The target is a cohesin domain-containing protein from Oomycota.

Target sequence: MSESKHQEDSLRSRPTVDVTAVDISPNPAALTDELNLEVDFHLDVPVTNGVWDIEYLVDSVTKRHIIKLGQVEATNYARGDNHFQFSTSQINISGIQPSQLTNCGLLIAAFKGESGDILDLKMVIQVSEQRGGLQRIIYSPLE

Starting minibinder sequence: MKLRLEREGRMVRVTADDGTPIYVPAEFIEYIAKMMKKRGIDSEEHLRRMLERMIEPAREFQQ

All structures and binding outcomes here are computed predictions, with no measurements behind them.

## Variant 1: R10H and Y31E

In the starting binder, our first parent, loop residue Arg10 forms a salt bridge with target Asp59. Tyr31, in helix 1, lies against target Leu121, Lys122 and Pro141 and hydrogen-bonds to the Lys122 backbone.

The prediction is that R10H with Y31E greatly weakens binding, so the parent stays. His10 only grazes the target, and Glu31 retains just its contact with target Lys122. Losing the aromatic ring is a plausible cause, though neither mutation is isolated.

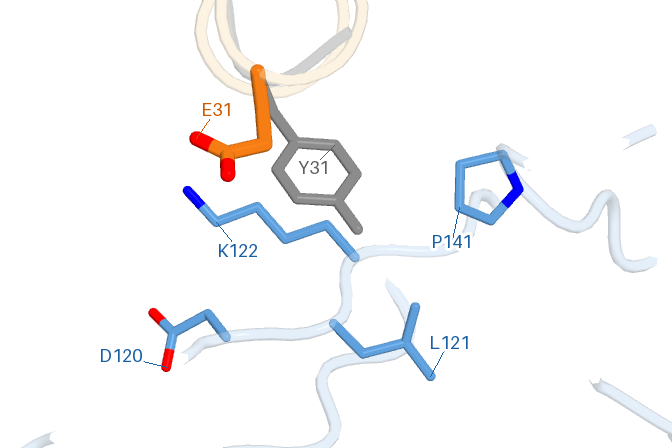
Y31E, with the old side chain gray, the new one orange, and target Asp120, Leu121, Lys122 and Pro141 blue. In every panel, a dashed line is a polar contact in that particular model; some don't hold up in repeat predictions, and the text doesn't count them.

## Variant 2: P25L and F61Y

Binder Pro25, in strand 3, rests on target Cys104, Gly105 and Leu106. Phe61, in helix 2, touches target Ser128 and Gln130.

This variant is predicted to bind worse and is dropped. Tyr61 adds a hydrogen bond to target Gln130, while Leu25 trades target Cys104 and Gly105 for Asp59. Compact proline may fit that target strand better.

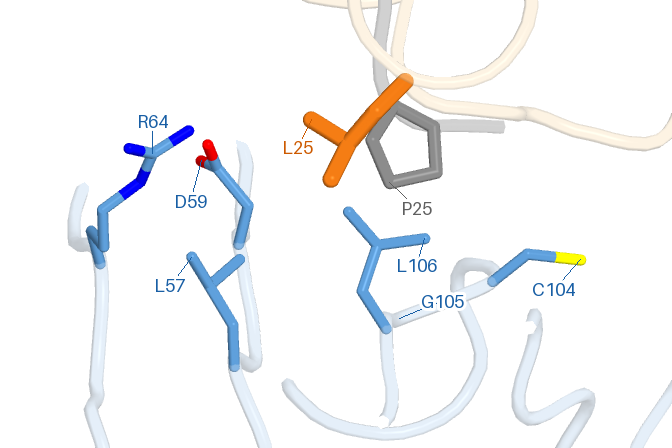
P25L beside target Asp59, Cys104, Gly105 and Leu106.

## Variant 3: E8L and R10E

Binder Glu8, in strand 1, brushes target Val61. Arg10 pairs with target Asp59 but also sits near the like charge of target Arg64.

Placed in the parent, these mutations seem inconsequential for predicted binding and are not kept. Neither new residue holds a steady target contact. The salt bridge thus looks dispensable, which points toward Y31E as the trouble in variant 1.

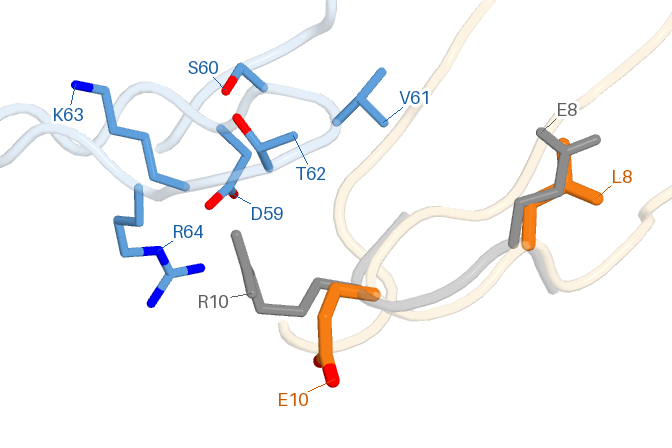
R10E and E8L near target Asp59, Val61 and Arg64.

## Variant 4: P25S and R39W

Binder Pro25 covers target Cys104 through Leu106. Arg39, in helix 1, makes a salt bridge with target Asp18 and a hydrogen bond to the target's Val19 backbone.

Introducing both mutations is expected to lower binding sharply, and the parent stands. No reliable bound arrangement emerges, so contacts cannot explain the result. In general, serine offers less nonpolar surface than proline, and tryptophan cannot form a salt bridge.

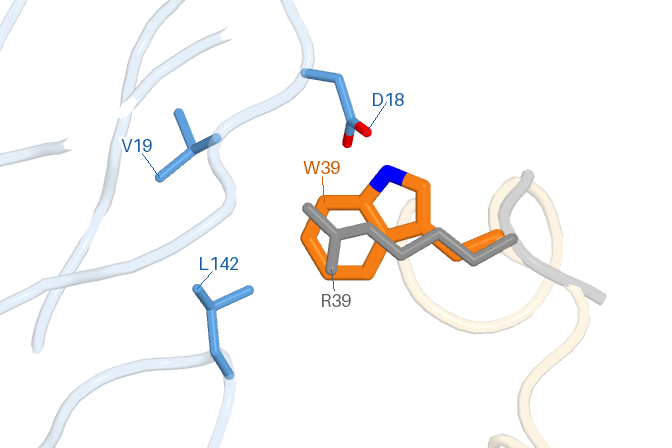
R39W, overlaid on the parent's pose, with target Asp18, Val19 and Leu142.

## Variant 5: E27Y and F28L

In binder helix 1, Glu27 forms salt bridges with target Arg64 and Lys122, while Phe28 nestles against target Leu106, Lys122 and Val124.

The computation classes this mutant as strongly affinity-reducing, and it is discarded. Its placement on the target is uncertain. Lost charge pairing, the missing ring, or both could be responsible.

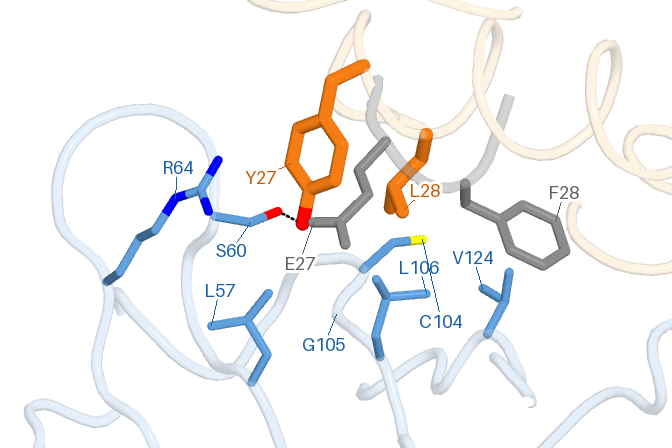
E27Y and F28L with target Arg64, Leu106 and Val124.

## Variant 6: E27M and Y31E

Binder Glu27 and Tyr31 both engage target Lys122, the first through charge and the second through packing and a hydrogen bond to its backbone.

The expectation is that this pair weakens binding severely, so it is not kept. Met27 touches target Leu106 and Lys122, while Glu31 touches target Pro141 and gains a salt bridge to Lys122. Both variants carrying Y31E fare badly, suggesting that a charge pair is a poor substitute for the ring's broad packing.

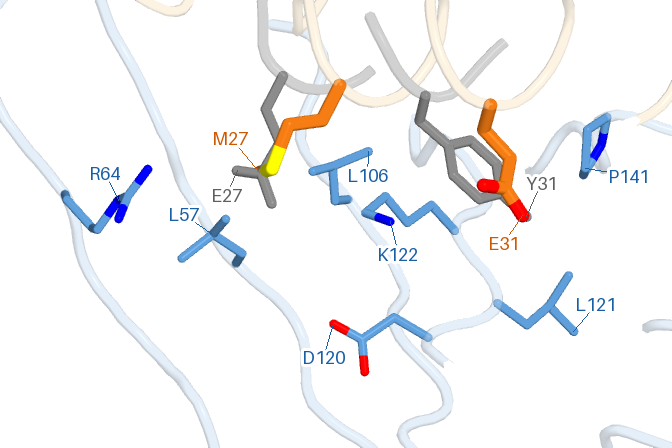
Y31E and E27M among target Arg64, Leu106, Lys122 and Pro141.

## Variant 7: Y31F and P57T

Y31F removes the hydroxyl from binder Tyr31, which hydrogen-bonds to target Lys122. P57T replaces a helix 2 proline touching target Ile137.

This variant is modelled to bind about as well as the parent, which stays. Phe31 loses the hydrogen bond but preserves the packing. Thr57 meets target Gln126 and hydrogen-bonds to target Tyr139. The ring at 31 probably matters more than its hydroxyl, although Thr57 could be masking a loss.

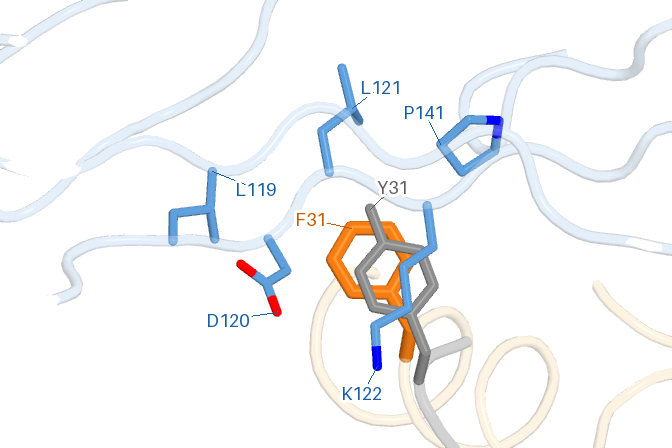
Y31F beside target Leu121, Lys122 and Pro141.

## Variant 8: R10K and Y23W

Binder Arg10 pairs with target Asp59. Tyr23, in strand 3, touches target Asn103 and shares a backbone-to-backbone hydrogen bond with target Cys104.

In the parent, these mutations appear to make little difference to predicted binding, and neither is adopted. Lys10 hardly reaches target Asp59, while Trp23 keeps both of tyrosine's interactions. A backbone bond can plausibly survive a change of side chain.

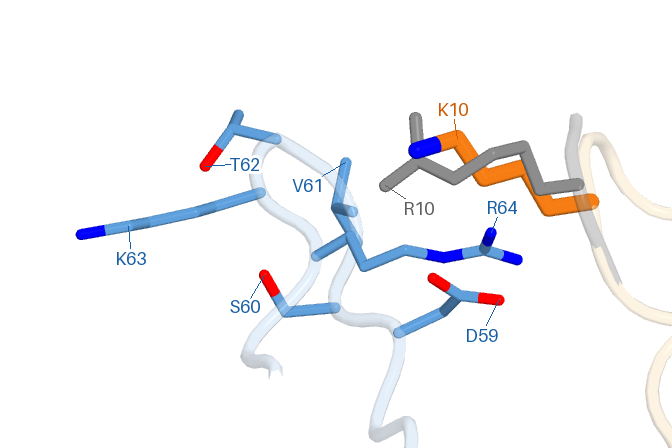
R10K near target Asp59, Ser60 and Arg64.

## Variant 9: P57T and F61W

Binder Pro57 touches target Ile137. One helical turn along, Phe61 lies against target Ser128 and Gln130.

Introducing P57T and F61W is predicted to raise binding, and this variant becomes the parent. Thr57 contacts target Gln126 and Ile137 and hydrogen-bonds to Tyr139. Trp61 spreads over target Gln126, Val127, Ser128, Gln130 and Ile137, with a backbone hydrogen bond to Gln130. The larger ring and added polar bonds may work together; their contributions are not separated.

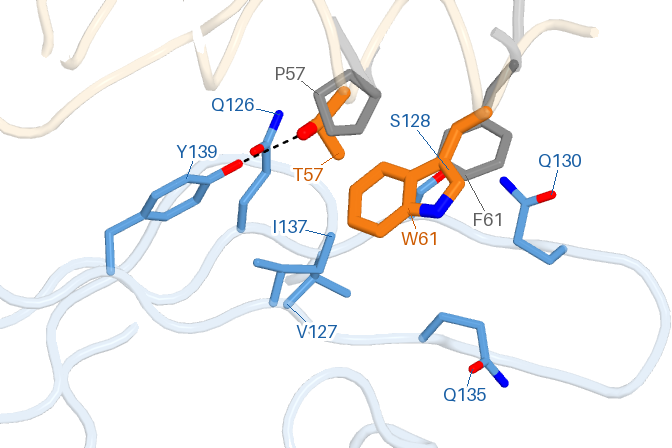
F61W and P57T with target Gln126, Ser128, Gln130, Ile137 and Tyr139.

## Variant 10: M54V and A58S

In binder helix 2, Met54 contacts target Val124, Gln126 and Tyr139, and its backbone hydrogen-bonds to Gln126. Ala58 only skims that glutamine.

The prediction is that these mutations leave binding essentially unchanged, so the parent stays. Val54 loses target Val124 but keeps the rest, and Ser58 remains peripheral. A smaller hydrophobic residue seems tolerable at 54.

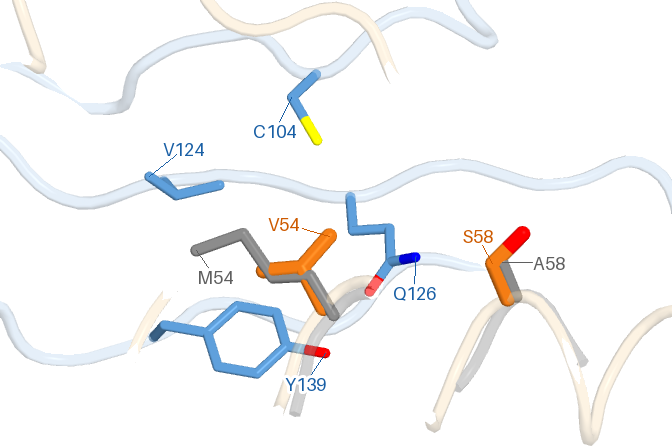
M54V and A58S near target Val124, Gln126 and Tyr139.

## Variant 11: F28L and T57I

Binder Phe28 sits against target Leu106, Lys122 and Val124, and Thr57 hydrogen-bonds to target Tyr139.

This variant is computed to bind far worse and is dropped. Leu28 no longer reaches target Lys122, Ile57 cannot make the side-chain hydrogen bond, and binder Met50 loses target Pro141. Either mutation could contribute, but F28L has now accompanied two large losses.

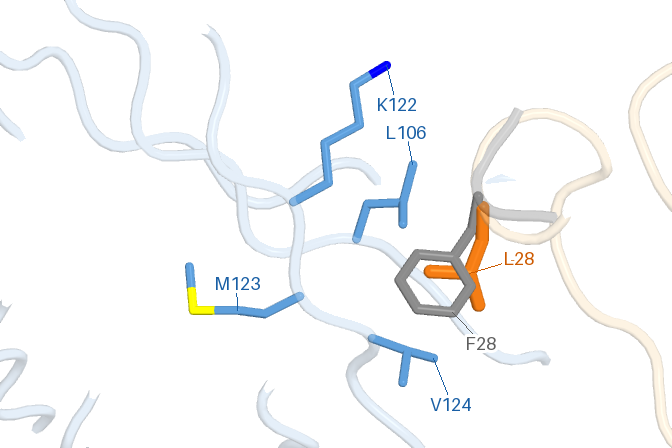
F28L beside target Leu106, Lys122 and Val124.

## Variant 12: R10W and F28V

In this parent, Arg10 pairs with target Asp59 and hydrogen-bonds to the target's Ser60 backbone. Phe28 spans target Leu106, Lys122 and Val124.

Together these mutations look highly unfavorable to predicted binding, and the parent remains. Trp10 finds no stable contact, and Val28 touches only target Leu106 and Val124. Since position 10 has tolerated other changes, shrinking Phe28 is the likelier cause.

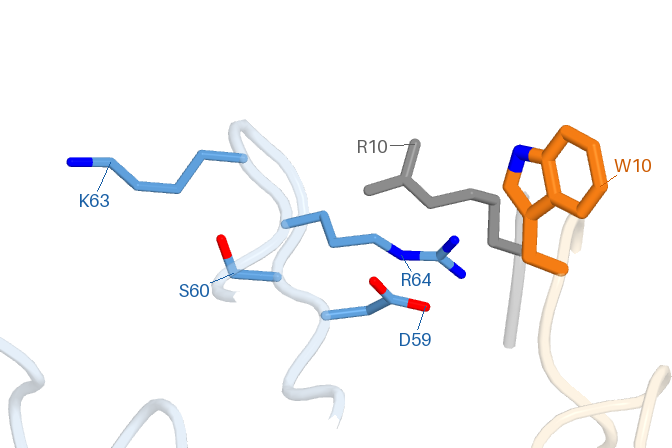
R10W near target Asp59, Ser60, Lys63 and Arg64.

## Variant 13: M35Q and A58W

Binder Met35, in helix 1, rests on target Pro141 and Leu142, while Ala58 scarcely meets target Gln126.

Introducing this pair is expected to leave binding intact, and the parent is retained. Gln35 has no steady contact, whereas Trp58 reaches target Asn103 and Ser128. A gain may offset a loss, or neither may matter much.

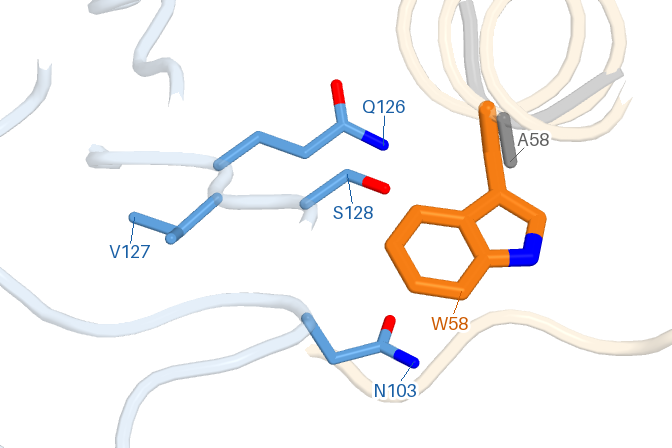
A58W with target Asn103, Gln126, Val127 and Ser128.

## Variant 14: E8R and T57Y

Binder Glu8 grazes target Val61. Thr57 lies against target Gln126 and Ile137 and hydrogen-bonds to Tyr139.

This mutant is predicted to be affinity-reducing and is set aside. Arg8 stays marginal. Tyr57 loses the hydrogen bond, and neighboring Trp61 loses target Gln126, Val127 and Ile137. A bulky residue at 57 probably crowds the tryptophan.

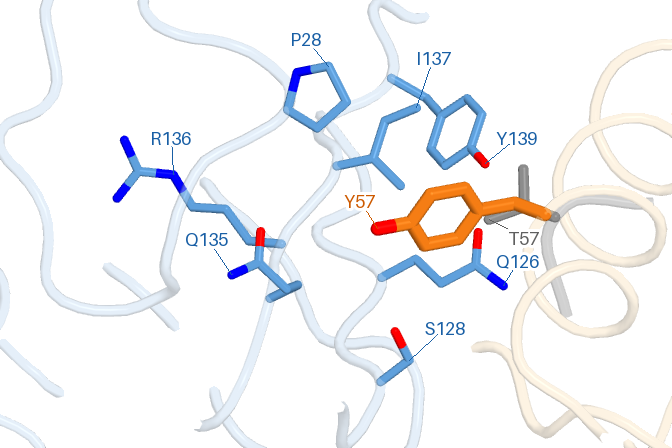
T57Y among target Gln126, Ile137 and Tyr139.

## Variant 15: R53H and M54N

Binder Arg53 and Met54, neighbors in helix 2, both lean on target Tyr139. Met54 also contacts target Val124 and Gln126.

The computed outcome is much weaker binding, so the parent stays. There is no trustworthy complex from which to read contacts. Polar asparagine may suit the hydrophobic site poorly, but R53H could also contribute.

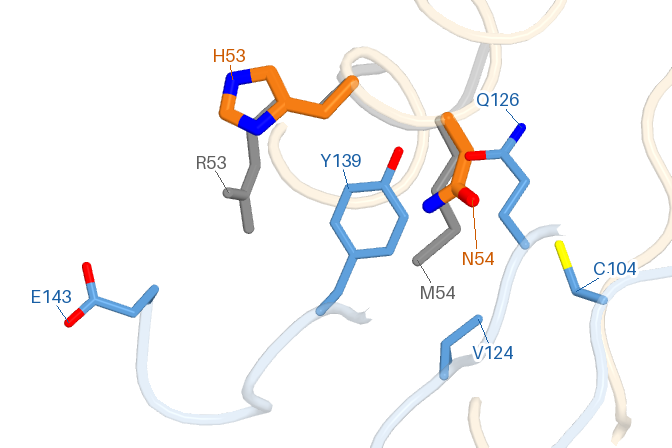
M54N and R53H, overlaid on the parent's pose, with target Val124, Gln126, Tyr139 and Glu143.

## Variant 16: Y23I and W61Q

Binder Tyr23 engages target Asn103 and Cys104, and Trp61 covers the patch around target Ser128 and Ile137.

This variant is predicted to bind about the same and is not adopted. Ile23 preserves tyrosine's interactions. Gln61 covers less surface but hydrogen-bonds to target Ser128, which may compensate. Tryptophan is apparently not the only workable residue at 61.

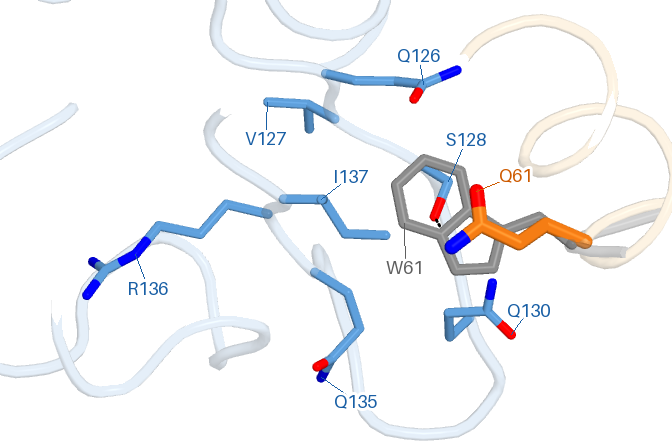
W61Q beside target Gln126, Ser128, Gln130 and Ile137.

## Variant 17: F28L and H46N

Binder Phe28 contacts target Leu106, Lys122 and Val124. His46, in helix 2, hydrogen-bonds to the target's Pro141 backbone.

In the parent, this pair appears very unfavorable to modelled binding and is discarded. Leu28 again misses target Lys122, and Asn46 loses the hydrogen bond. Every variant that shrinks Phe28 does far worse, whatever the accompanying mutation, suggesting that its aromatic bulk matters.

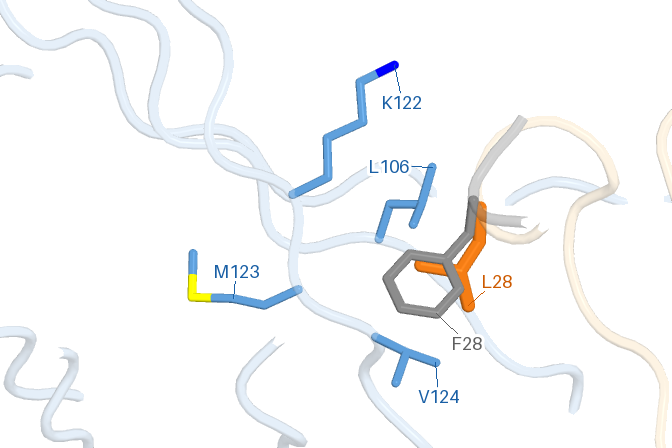
F28L with target Leu106, Lys122, Met123 and Val124.

## Variant 18: I22R and M54F

Binder Ile22, in strand 3, makes only glancing contact with target Gln126. Met54 lies on target Val124, Gln126 and Tyr139.

Introducing both mutations is predicted to lower binding greatly, and the parent stands. Arg22 has no steady target contact, while Phe54 keeps target Val124, Tyr139 and the backbone bond to Gln126. These modest contact changes do not explain so large a loss.

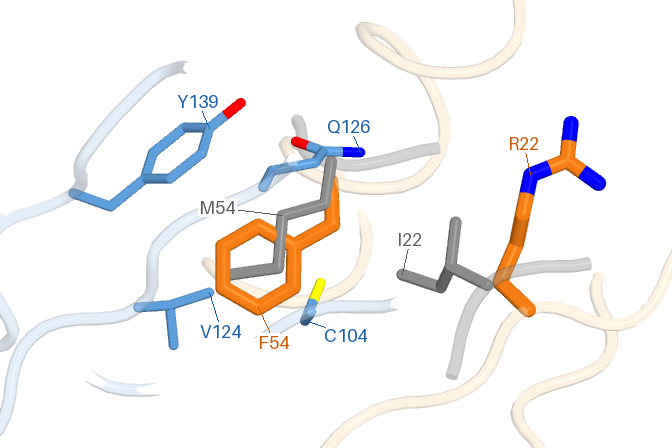
M54F and I22R near target Cys104, Val124, Gln126 and Tyr139.

## Variant 19: M35L and M54F

Binder Met35 touches target Pro141 and Leu142, and Met54 occupies the patch at target Val124, Gln126 and Tyr139.

The prediction classes this mutant as affinity-enhancing, and it becomes the parent. Leu35 keeps only target Pro141, and Phe54 makes the same contacts as in variant 18. Binder Glu27 gains packing against target Lys122 as Phe28 loses it, so that contact alone cannot explain Phe28's apparent importance.

The contacts offer no clear reason for the gain, though side chains less flexible than methionine may help. Because M54F appears in both variants, I22R becomes the main suspect in variant 18, perhaps because a charge there disturbs the binder's own packing.

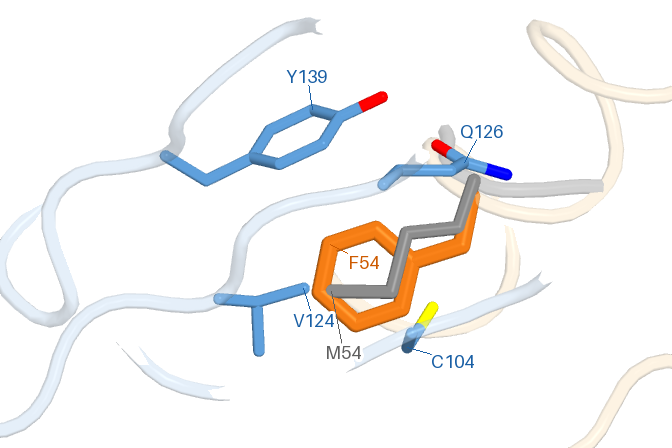
M54F beside target Cys104, Val124, Gln126 and Tyr139.

## The resulting design

The best design overall is variant 19, which carries M35L, M54F, P57T and F61W and is predicted to bind better than the start.

Final sequence: MKLRLEREGRMVRVTADDGTPIYVPAEFIEYIAKLMKKRGIDSEEHLRRMLERFIETAREWQQ

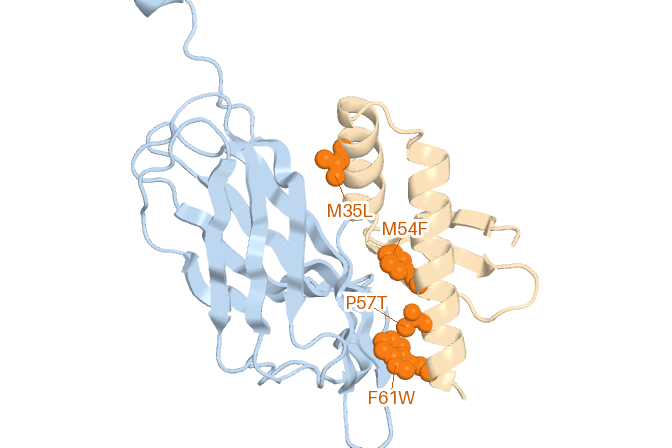
The final complex, with the target pale blue, the binder pale orange, and side chains that differ from the start as orange spheres.

## What this target wants

The predictions favor aromatic residues at binder positions 28 and 31: phenylalanine against target Leu106 and Val124, and tyrosine or phenylalanine against target Leu121, Lys122 and Pro141. Along the target strand at Cys104, they favor a compact Pro25 and a backbone hydrogen bond from position 23, where tyrosine, tryptophan and isoleucine all serve.

In binder helix 2, they favor a hydrophobic residue at 54 over target Val124 and Tyr139, with Phe54 alongside helix 1's Leu35 doing best. A small hydrogen-bonding Thr57 pairs well with Trp61, although glutamine is tolerated at 61. Binder positions 8 and 10 seem to contribute little.

The predictions argue against shrinking Phe28, placing glutamate at 31 or arginine at 22, and putting larger residues at 57. Binder Glu27, Arg39, His46 and Arg53 are prudent to keep, and Asn54 prudent to avoid, bearing in mind that all of this evidence comes from paired mutations.